The target is the acyl-homoserine-lactone synthase of Aeromonas salmonicida.

Target sequence: MLVFKGKLKEHPRWEVENELYRFRNRVFSDRLGWDVESHRGLEQDSFDTPDTHWVLIEDEEGLCGCIRLLSCAQDYMLPSIFPTALAGEAPPRSSDVWELTRLAIDANRAPRMGNGVSELTCVIFREVYAFARAKGIRELVAVVSLPVERIFRRLGLPIERLGHRQAVDLGAVRGVGIRFHLDERFARAVGHPMQGEYADARELVTE

Starting binder sequence: SKNYLSESSIKRLKEYYELIDKGLKDEEDKKEAKQYYEAILEVAKNPDKYSKKELLISLFLFLQIYFVLIAN

Folding the sequences together gives this model.
């Protein structure tokens, strides 16, 4: 498996942007509704800009997984779309805090680990950690559903709910804003599962 | 009043929810997945009560549950 971390224009393959949107649509459309004209709007939004960063996991058949990273020094989803998920905190407005969104994986290409979490999930978060350390990022934030919060805790990721630490109403649904602490616990959670099946993952050169 | 989603989209959403419910192992995850599914139906069927933005938010969070299914 190969790993890419960066902006899509830096990817060595010019086709990658279209492949990414097809990958995201395949994951979503196979499960939710492929005949709705607004599917493109669900998978592409105003946060997909030339400055948006990605972690991509690839093999010979194409993309296996992705996650989107947005600098909190620019517009990002938490204060723009989900302001109640701040739960009384001021939104971070710093280049050393980044937002994670749009995690997607191809379940058919990810073997299971002993703790029940997809190995590919651990690969993605390990590469997110490496990206964050290389860029001097101090903290990550995200808006998640409650089941996703539980999976992250089961993986051992050091997360904390924002503000008053309670789930919030996001219109018709509930969710939660969280932060990830980029510390030794994070490194342990993503490093341990990686020594087995994904030890061969190689970073794509972005220069 | 009209729905935000077509009948075929609602049918596929139901099939997807049933797959998630059958595949999830944690009872609290099942309960919350049901709440998300029911919220999307409520929003989709009631455009007089909810904005299109509320539908997109609900779908955004429900899409995350696909990740939970495959991460289990």
């Amino acid at each position: 498996m190969l790993v890419f971390k960066g902006k899509l224009k830096e990817h060595p393959r010019w086709e990658v942007e279209n492949e990414l949107y097809r990958f995201r649509n395949r994951v979503f459309s196979d499960r939710l509704g492929w005949d709705v004209e607004s599917h493109r709007g669900l998978e592409q939004d105003s946060f997909d800009t030339p400055d948006t960063h990605w972690v991509l996991i690839e093999d010979e058949e194409g993309l296996c997984g992705c996650i989107r990273l947005l600098s909190c020094a620019q517009d990002y989803m938490l204060p723009s779309i989900f302001p109640t998920a701040l739960a009384g905190e001021a939104p971070p407005r710093s280049s050393d805090v980044w937002e994670l969104t749009r995690l997607a994986i191809d379940a058919n290409r990810a073997p299971r680990m002993g703790n029940g979490v997809s190995e590919l999930t651990c690969v993605i978060f390990r590469e997110v950690y490496a990206f964050a350390r290389a860029k001097g990022i101090r903290e990550l934030v995200a808006v998640v559903s409650l089941p996703v919060e539980r999976i992250f805790r089961r993986l051992g990721l050091p997360i904390e709910r924002l503000g008053h630490r309670q789930a919030v109403d996001l219109g018709a649904v509930r969710g939660v804003g969280i932060r990830f602490h980029l510390d030794e616990r994070f490194a342990r959670a993503v490093g341990h599962p990686m020594q087995g099946e994904y030890a061969d993952a190689r970073e794509l050169v972005t220069e | 009043s009209k729905n935000y989603l077509s009948e075929s989209s609602i049918k596929r959403l139901k099939e997807y929810y049933e797959l998630i419910d059958k595949g999830l192992k944690d009872e609290e995850d099942k309960k919350e997945a049901k709440q998300y599914y029911e919220a999307i139906l409520e929003v989709a069927k009631n455009p007089d009560k909810y904005s299109k933005k509320e539908l997109l938010i609900s779908l955004f969070l429900f899409l995350q549950i696909y990740f939970v299914l495959i991460a289990n």

All structures and effects here are computed, by predicting and comparing interfaces, rather than measured.

## Trial 1: S9->Y, E32->M, Q64->Y, I70->Y

In the starting binder, the first reference, S9 grazes target L32 and D35, E32 pairs with target R150, Q64 hydrogen-bonds to target V143 and S145, and I70 meets target I105, A107 and R112. With these four edits, predicted binding weakens. The binder shifts, and its Y64 lies against target L103, V144 and V148 without the glutamine's hydrogen bonds. Added bulk may be responsible, but no single edit can be blamed.

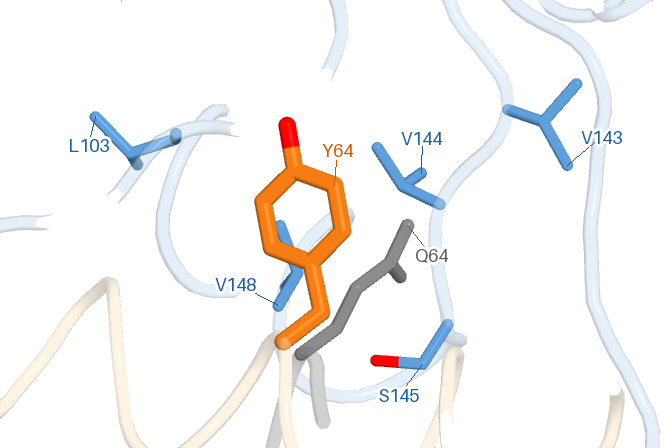
Q64->Y beside target L103, V143, V144, S145 and V148, with the old side chain gray, the new orange and target residues blue. Only one of the repeated predictions is pictured each time, with dashes for its possible hydrogen bonds; the text counts only contacts that most of the models share.

## Trial 2: R12->Y, E54->L, Y66->Q, A71->Q

Binder R12 and E54 hardly reach the target, whereas Y66 rests on target V27 and R31, and A71 meets target R112 and I151. Introducing these edits is predicted to leave binding intact. Binder Y12 finds target W34, and binder Q71 hydrogen-bonds to target T121. Losses elsewhere, including a salt bridge to target R150, may offset these gains.

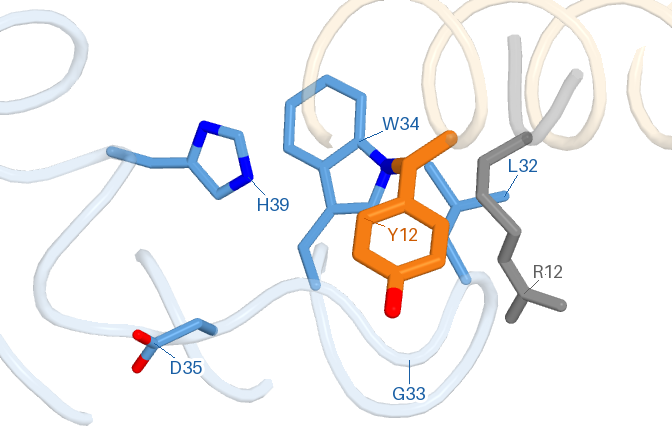
R12->Y near target G33, W34 and D35.

## Trial 3: F62->V

Binder F62, in helix 3, has no lasting contact with the target. F62->V likely makes a far poorer binder than the reference. The variant cannot be placed reliably on the target, so contacts offer no explanation. The ring may support the binder's own fold.

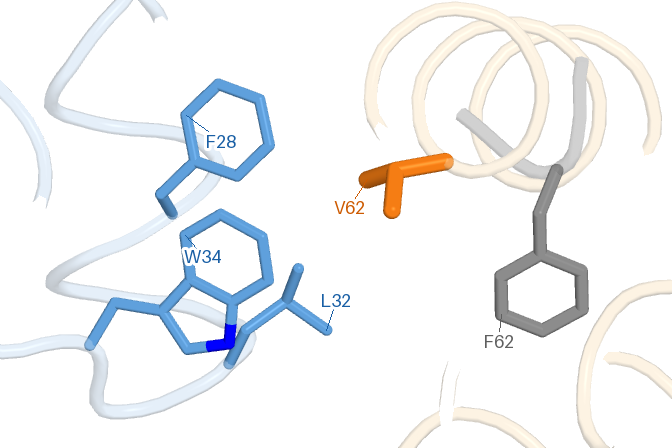
F62->V with target F28, L32 and W34.

## Trial 4: F60->W

Binder F60, also in helix 3, lies against target M77, F82 and R102. In the modelled complex, the F60->W variant binds more favorably and becomes the reference. The larger ring stays on target F82 while the binder shifts, adding a salt bridge from its D29 to target R154. Tryptophan may fill this partly aromatic site better, or act through the new seating.

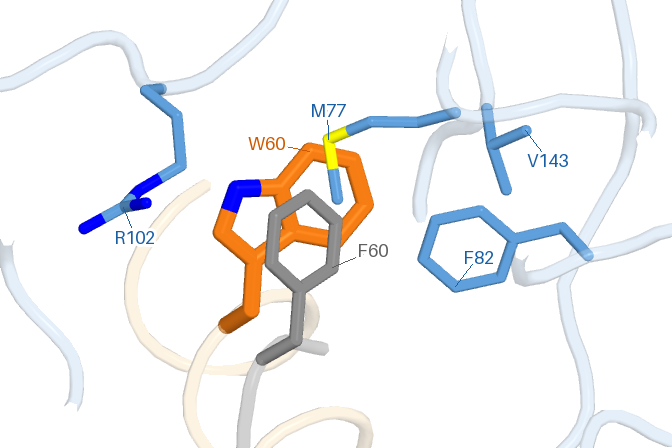
F60->W among target M77, F82, R102 and V143.

## Trial 5: W60->V

Binder W60 now rests on target F82. After W60->V, predicted affinity worsens. Valine touches target F28 instead, and the binder loses hydrogen bonds to target S118 and S145. A small branched side chain probably cannot span the space that the indole fills.

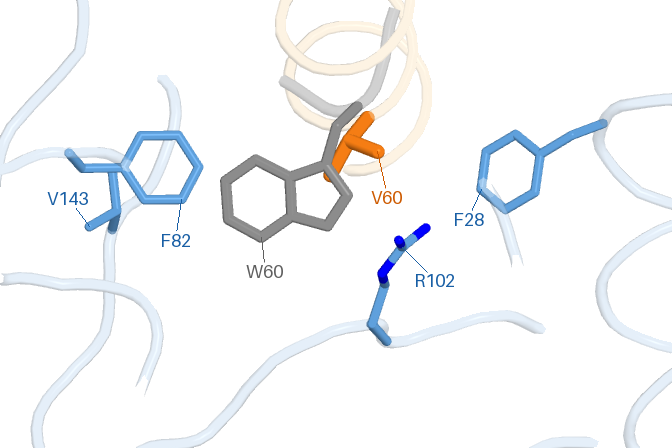
W60->V among target F28, F82 and R102.

## Trial 6: F67->I

Late in helix 3, binder F67 nestles among target V27, F28, L103, A104 and I105. With F67->I, modelled binding weakens. Isoleucine retains only target F28 and L103. Its shorter reach and its branching next to the backbone may both suit this hydrophobic pocket poorly.

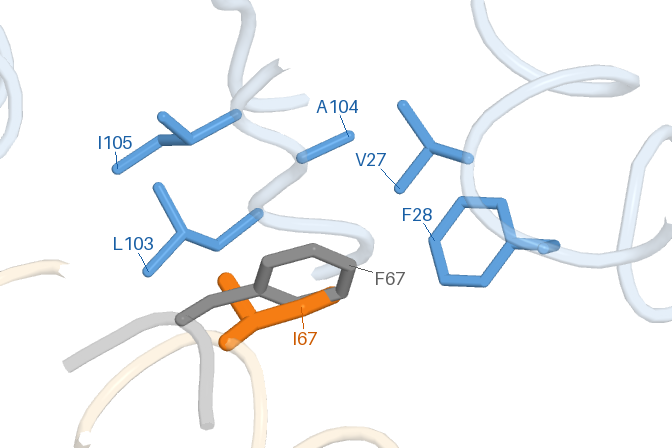
F67->I with target V27, F28 and L103 to I105.

## Trial 7: F67->L

Binder F67 starts from the same pocket, between target F28 and I105. Introducing F67->L is expected to leave binding about the same. Leucine touches only target V27 and F28, but a salt bridge appears between binder R12 and target D35. Such distant gains may compensate, and leucine generally suits helices better than isoleucine. The reference keeps F67.

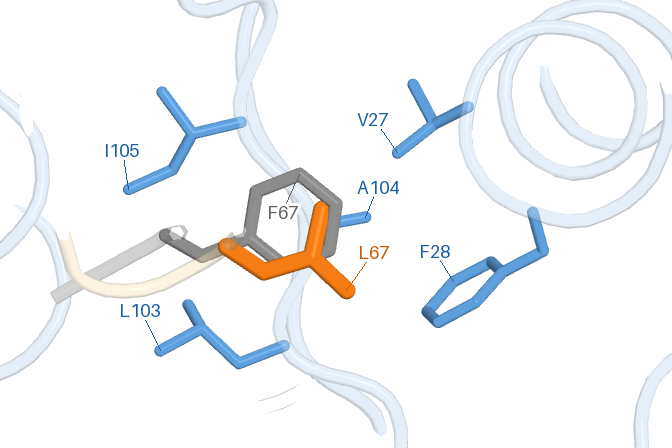
F67->L with target V27, F28 and L103 to I105.

## Trial 8: E28->D, I57->W, W60->I, L63->W

Binder E28 skims target R150, while in helix 3, I57 contacts target I81 and F82, W60 target F82, and L63 target F28. Together the edits likely give a far poorer binder than the reference. Both new tryptophans find contacts, but the binder moves and its I60 sits by target F28 and R102. Losing binder W60 plausibly contributes, as in trial 5, though its share is not isolated.

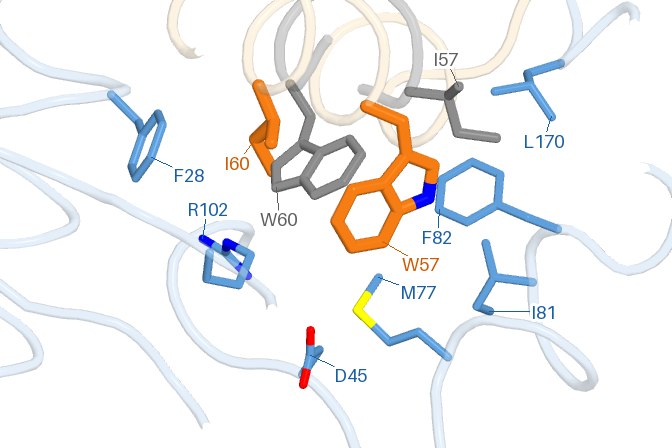
I57->W and W60->I near target F28, M77, I81, F82 and R102.

## Trial 9: Q64->M

From helix 3, binder Q64 hydrogen-bonds to the backbone of target V143 and S145. In the computed complex, the Q64->M variant binds about as favorably as the reference, which is retained. Methionine leans on target L103 and V148, so nonpolar contact apparently makes up for the lost hydrogen bonds.

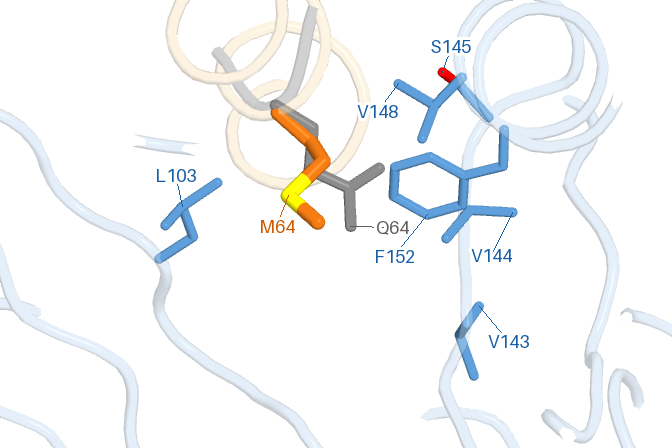
Q64->M beside target L103, V143, S145 and V148.

## Trial 10: S9->T

Binder S9, in helix 1, hydrogen-bonds to the backbone of target L32 and G33. After S9->T, predicted affinity is maintained. Threonine preserves these bonds, probably because it too carries a hydroxyl, and adds contact with target G33. The edit is not carried forward.

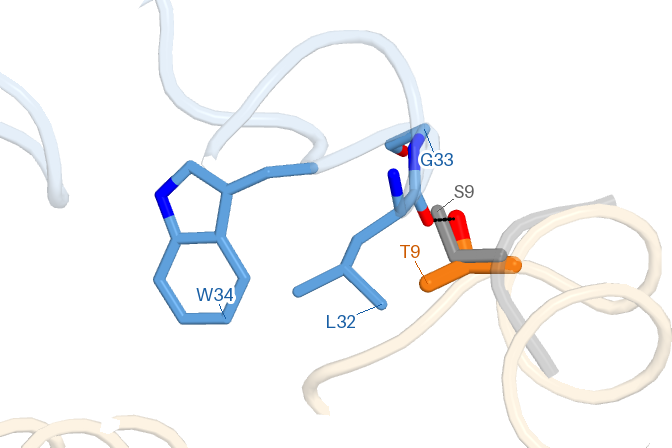
S9->T beside target L32, G33 and W34.

## Trial 11: L19->I, Y36->A, L56->Q, I70->G

Binder L19 makes no regular target contact. Binder Y36 covers target S145, P147 and V173 and hydrogen-bonds to nearby backbone; L56 touches target L42, and I70 target G116 and V117. With these edits, predicted binding improves slightly, and all four enter the reference. Binder A36 keeps only target V173, Q56 brushes target W34, and the G70 backbone bonds to target R112. Smaller side chains may let the binder settle, but the credit cannot be divided.

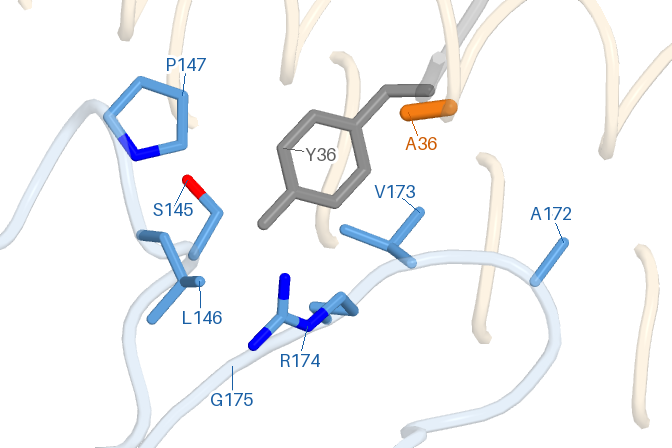
Y36->A near target S145, P147, V173 and R174.

## Trial 12: E32->Q

In helix 2, binder E32 touches target P147 and now forms a salt bridge with target R174. Introducing E32->Q is predicted to preserve binding, and the reference stands. The neutral amide keeps the proline contact but loses the bridge. A new pairing of binder D26 with target R150 suggests that neighboring acids can share the work.

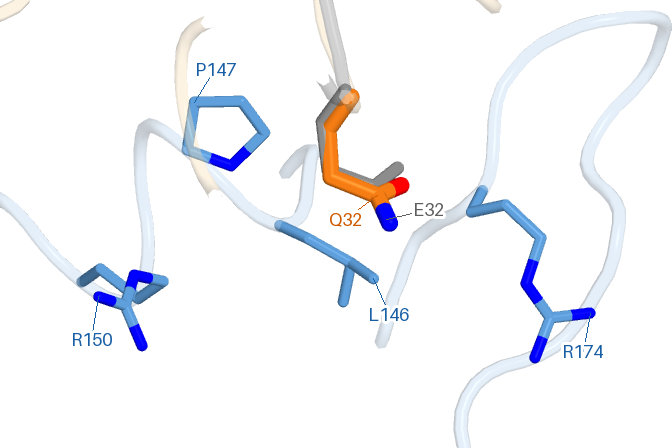
E32->Q near target P147, R150 and R174.

## Trial 13: I57->W

Binder I57 sits against target F82. I57->W yields a binder likely on par with the reference, and is not kept. Tryptophan also reaches target I81, but binder Q64 parts from target V148. The site seems to accept a large ring without rewarding it.

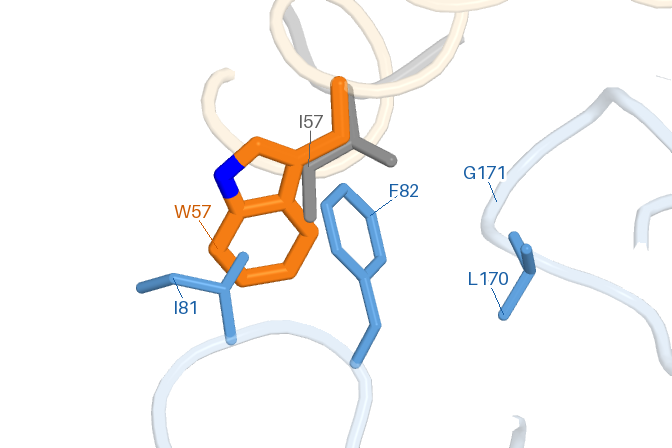
I57->W beside target I81, F82 and L170.

## Trial 14: S9->T

In the current reference, binder S9 hydrogen-bonds to the backbone of target G33. Modelled with the target, the S9->T variant binds about as favorably, and serine stays. Threonine bonds to the backbone of target R31 instead, suggesting that a small hydroxyl residue has a choice of partners here.

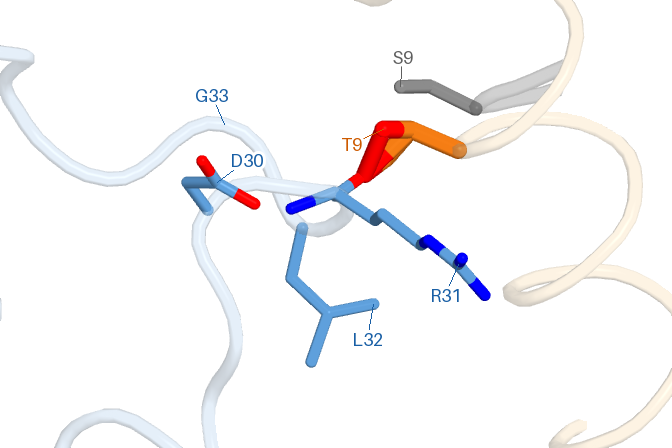
S9->T beside target D30 to G33.

## Trial 15: F67->L

Binder F67 still contacts target V27, F28 and L103 to I105. After F67->L in this reference, computed affinity worsens. Leucine again reaches only target V27 and F28, and binder W60 loses touch with target R102. Since the same edit is tolerated in trial 7, the cost of an underfilled pocket seems to depend on the rest of the binder.

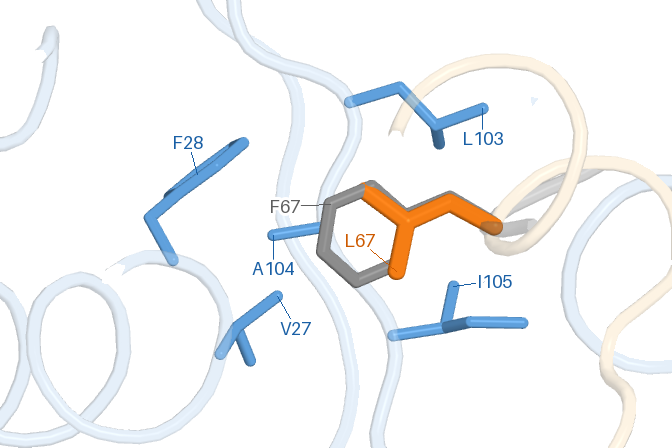
F67->L among target V27, F28 and L103 to I105.

## Trial 16: S8->E

Binder S8, in helix 1, has no consistent partner on the target. With S8->E, predicted binding holds steady, and the reference is unchanged. Glutamate finds no partner either, which probably explains why its charge matters little.

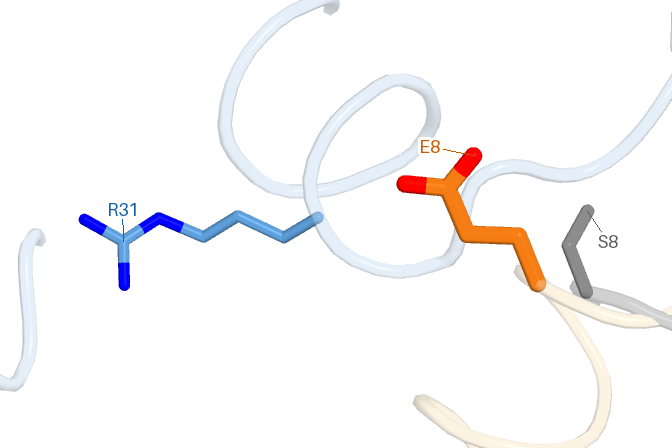
S8->E with target R31.

## Trial 17: E32->D

Binder E32 lies on target P147 and pairs with target R174. Introducing E32->D is predicted to raise binding slightly, and the variant becomes the reference. Aspartate keeps the proline contact and bridges to target R150 instead. The shorter side chain may position its charge a little better.

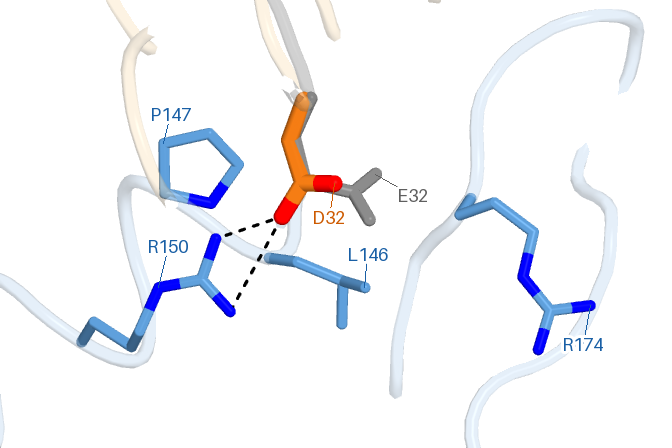
E32->D near target P147, R150 and R174.

## Trial 18: Y16->Q, L69->D, G70->W, A71->I

Binder Y16 rests on target R31 and L32, and L69 shares a backbone hydrogen bond with target S118. Binder G70 and A71 lightly touch the loop around target A107 and R112. These edits likely make a much poorer binder than the reference. Binder W70 reaches in among target T121, F125 and F152, while contacts with target I81, L170 and V173 disappear. Accommodating the ring may pull the binder off its other supports, though any of the edits could contribute.

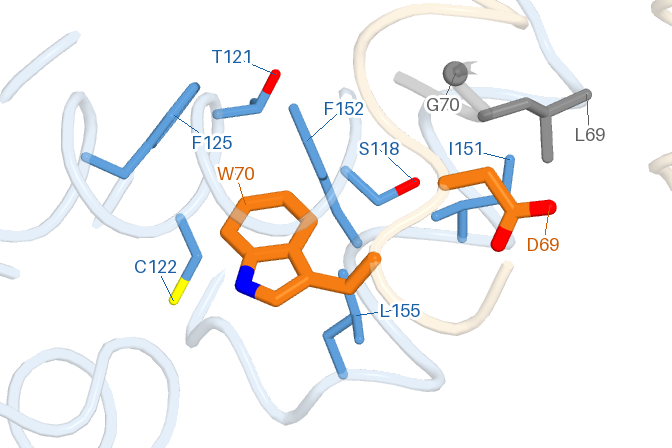
G70->W and L69->D near target S118, T121, F125 and F152, with the old binder laid onto the new pose.

## What the target wants

The best design comes from trial 17 and is predicted to bind far better than the start. It carries L19->I, E32->D, Y36->A, L56->Q, F60->W and I70->G.

Final binder sequence: SKNYLSESSIKRLKEYYEIIDKGLKDEEDKKDAKQAYEAILEVAKNPDKYSKKELQISLWLFLQIYFVLGAN

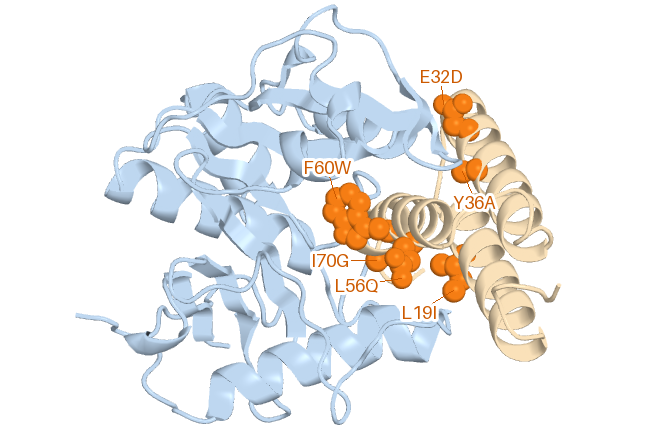
The final complex, with the target pale blue, the binder pale orange and side chains that differ from the start as orange spheres.

The predictions favor a largely hydrophobic helix 3 with two aromatic anchors: tryptophan at binder position 60, against target F28, F82 and R102, and phenylalanine at 67, reaching target L103 to I105. Binder I57, L61, L63 and V68 extend this nonpolar face. Binder position 64 accepts either hydrogen-bonding glutamine or nonpolar methionine.

Around this core, the favored design sets binder E28, D29 and D32 against target R150 and R154, with a slight preference for aspartate at 32. Binder Y16 covers target R31 and L32, and position 9 takes serine or threonine. Small residues at binder positions 36 and 70 are favored only as part of a group of edits.

The predictions argue against shrinking either anchor, although leucine at 67 is tolerated in one setting. They also disfavor the tested combinations that put a large ring at binder position 63, 64 or 70. Finally, they favor keeping binder F62, where valine is very costly even though the ring has no lasting contact with the target.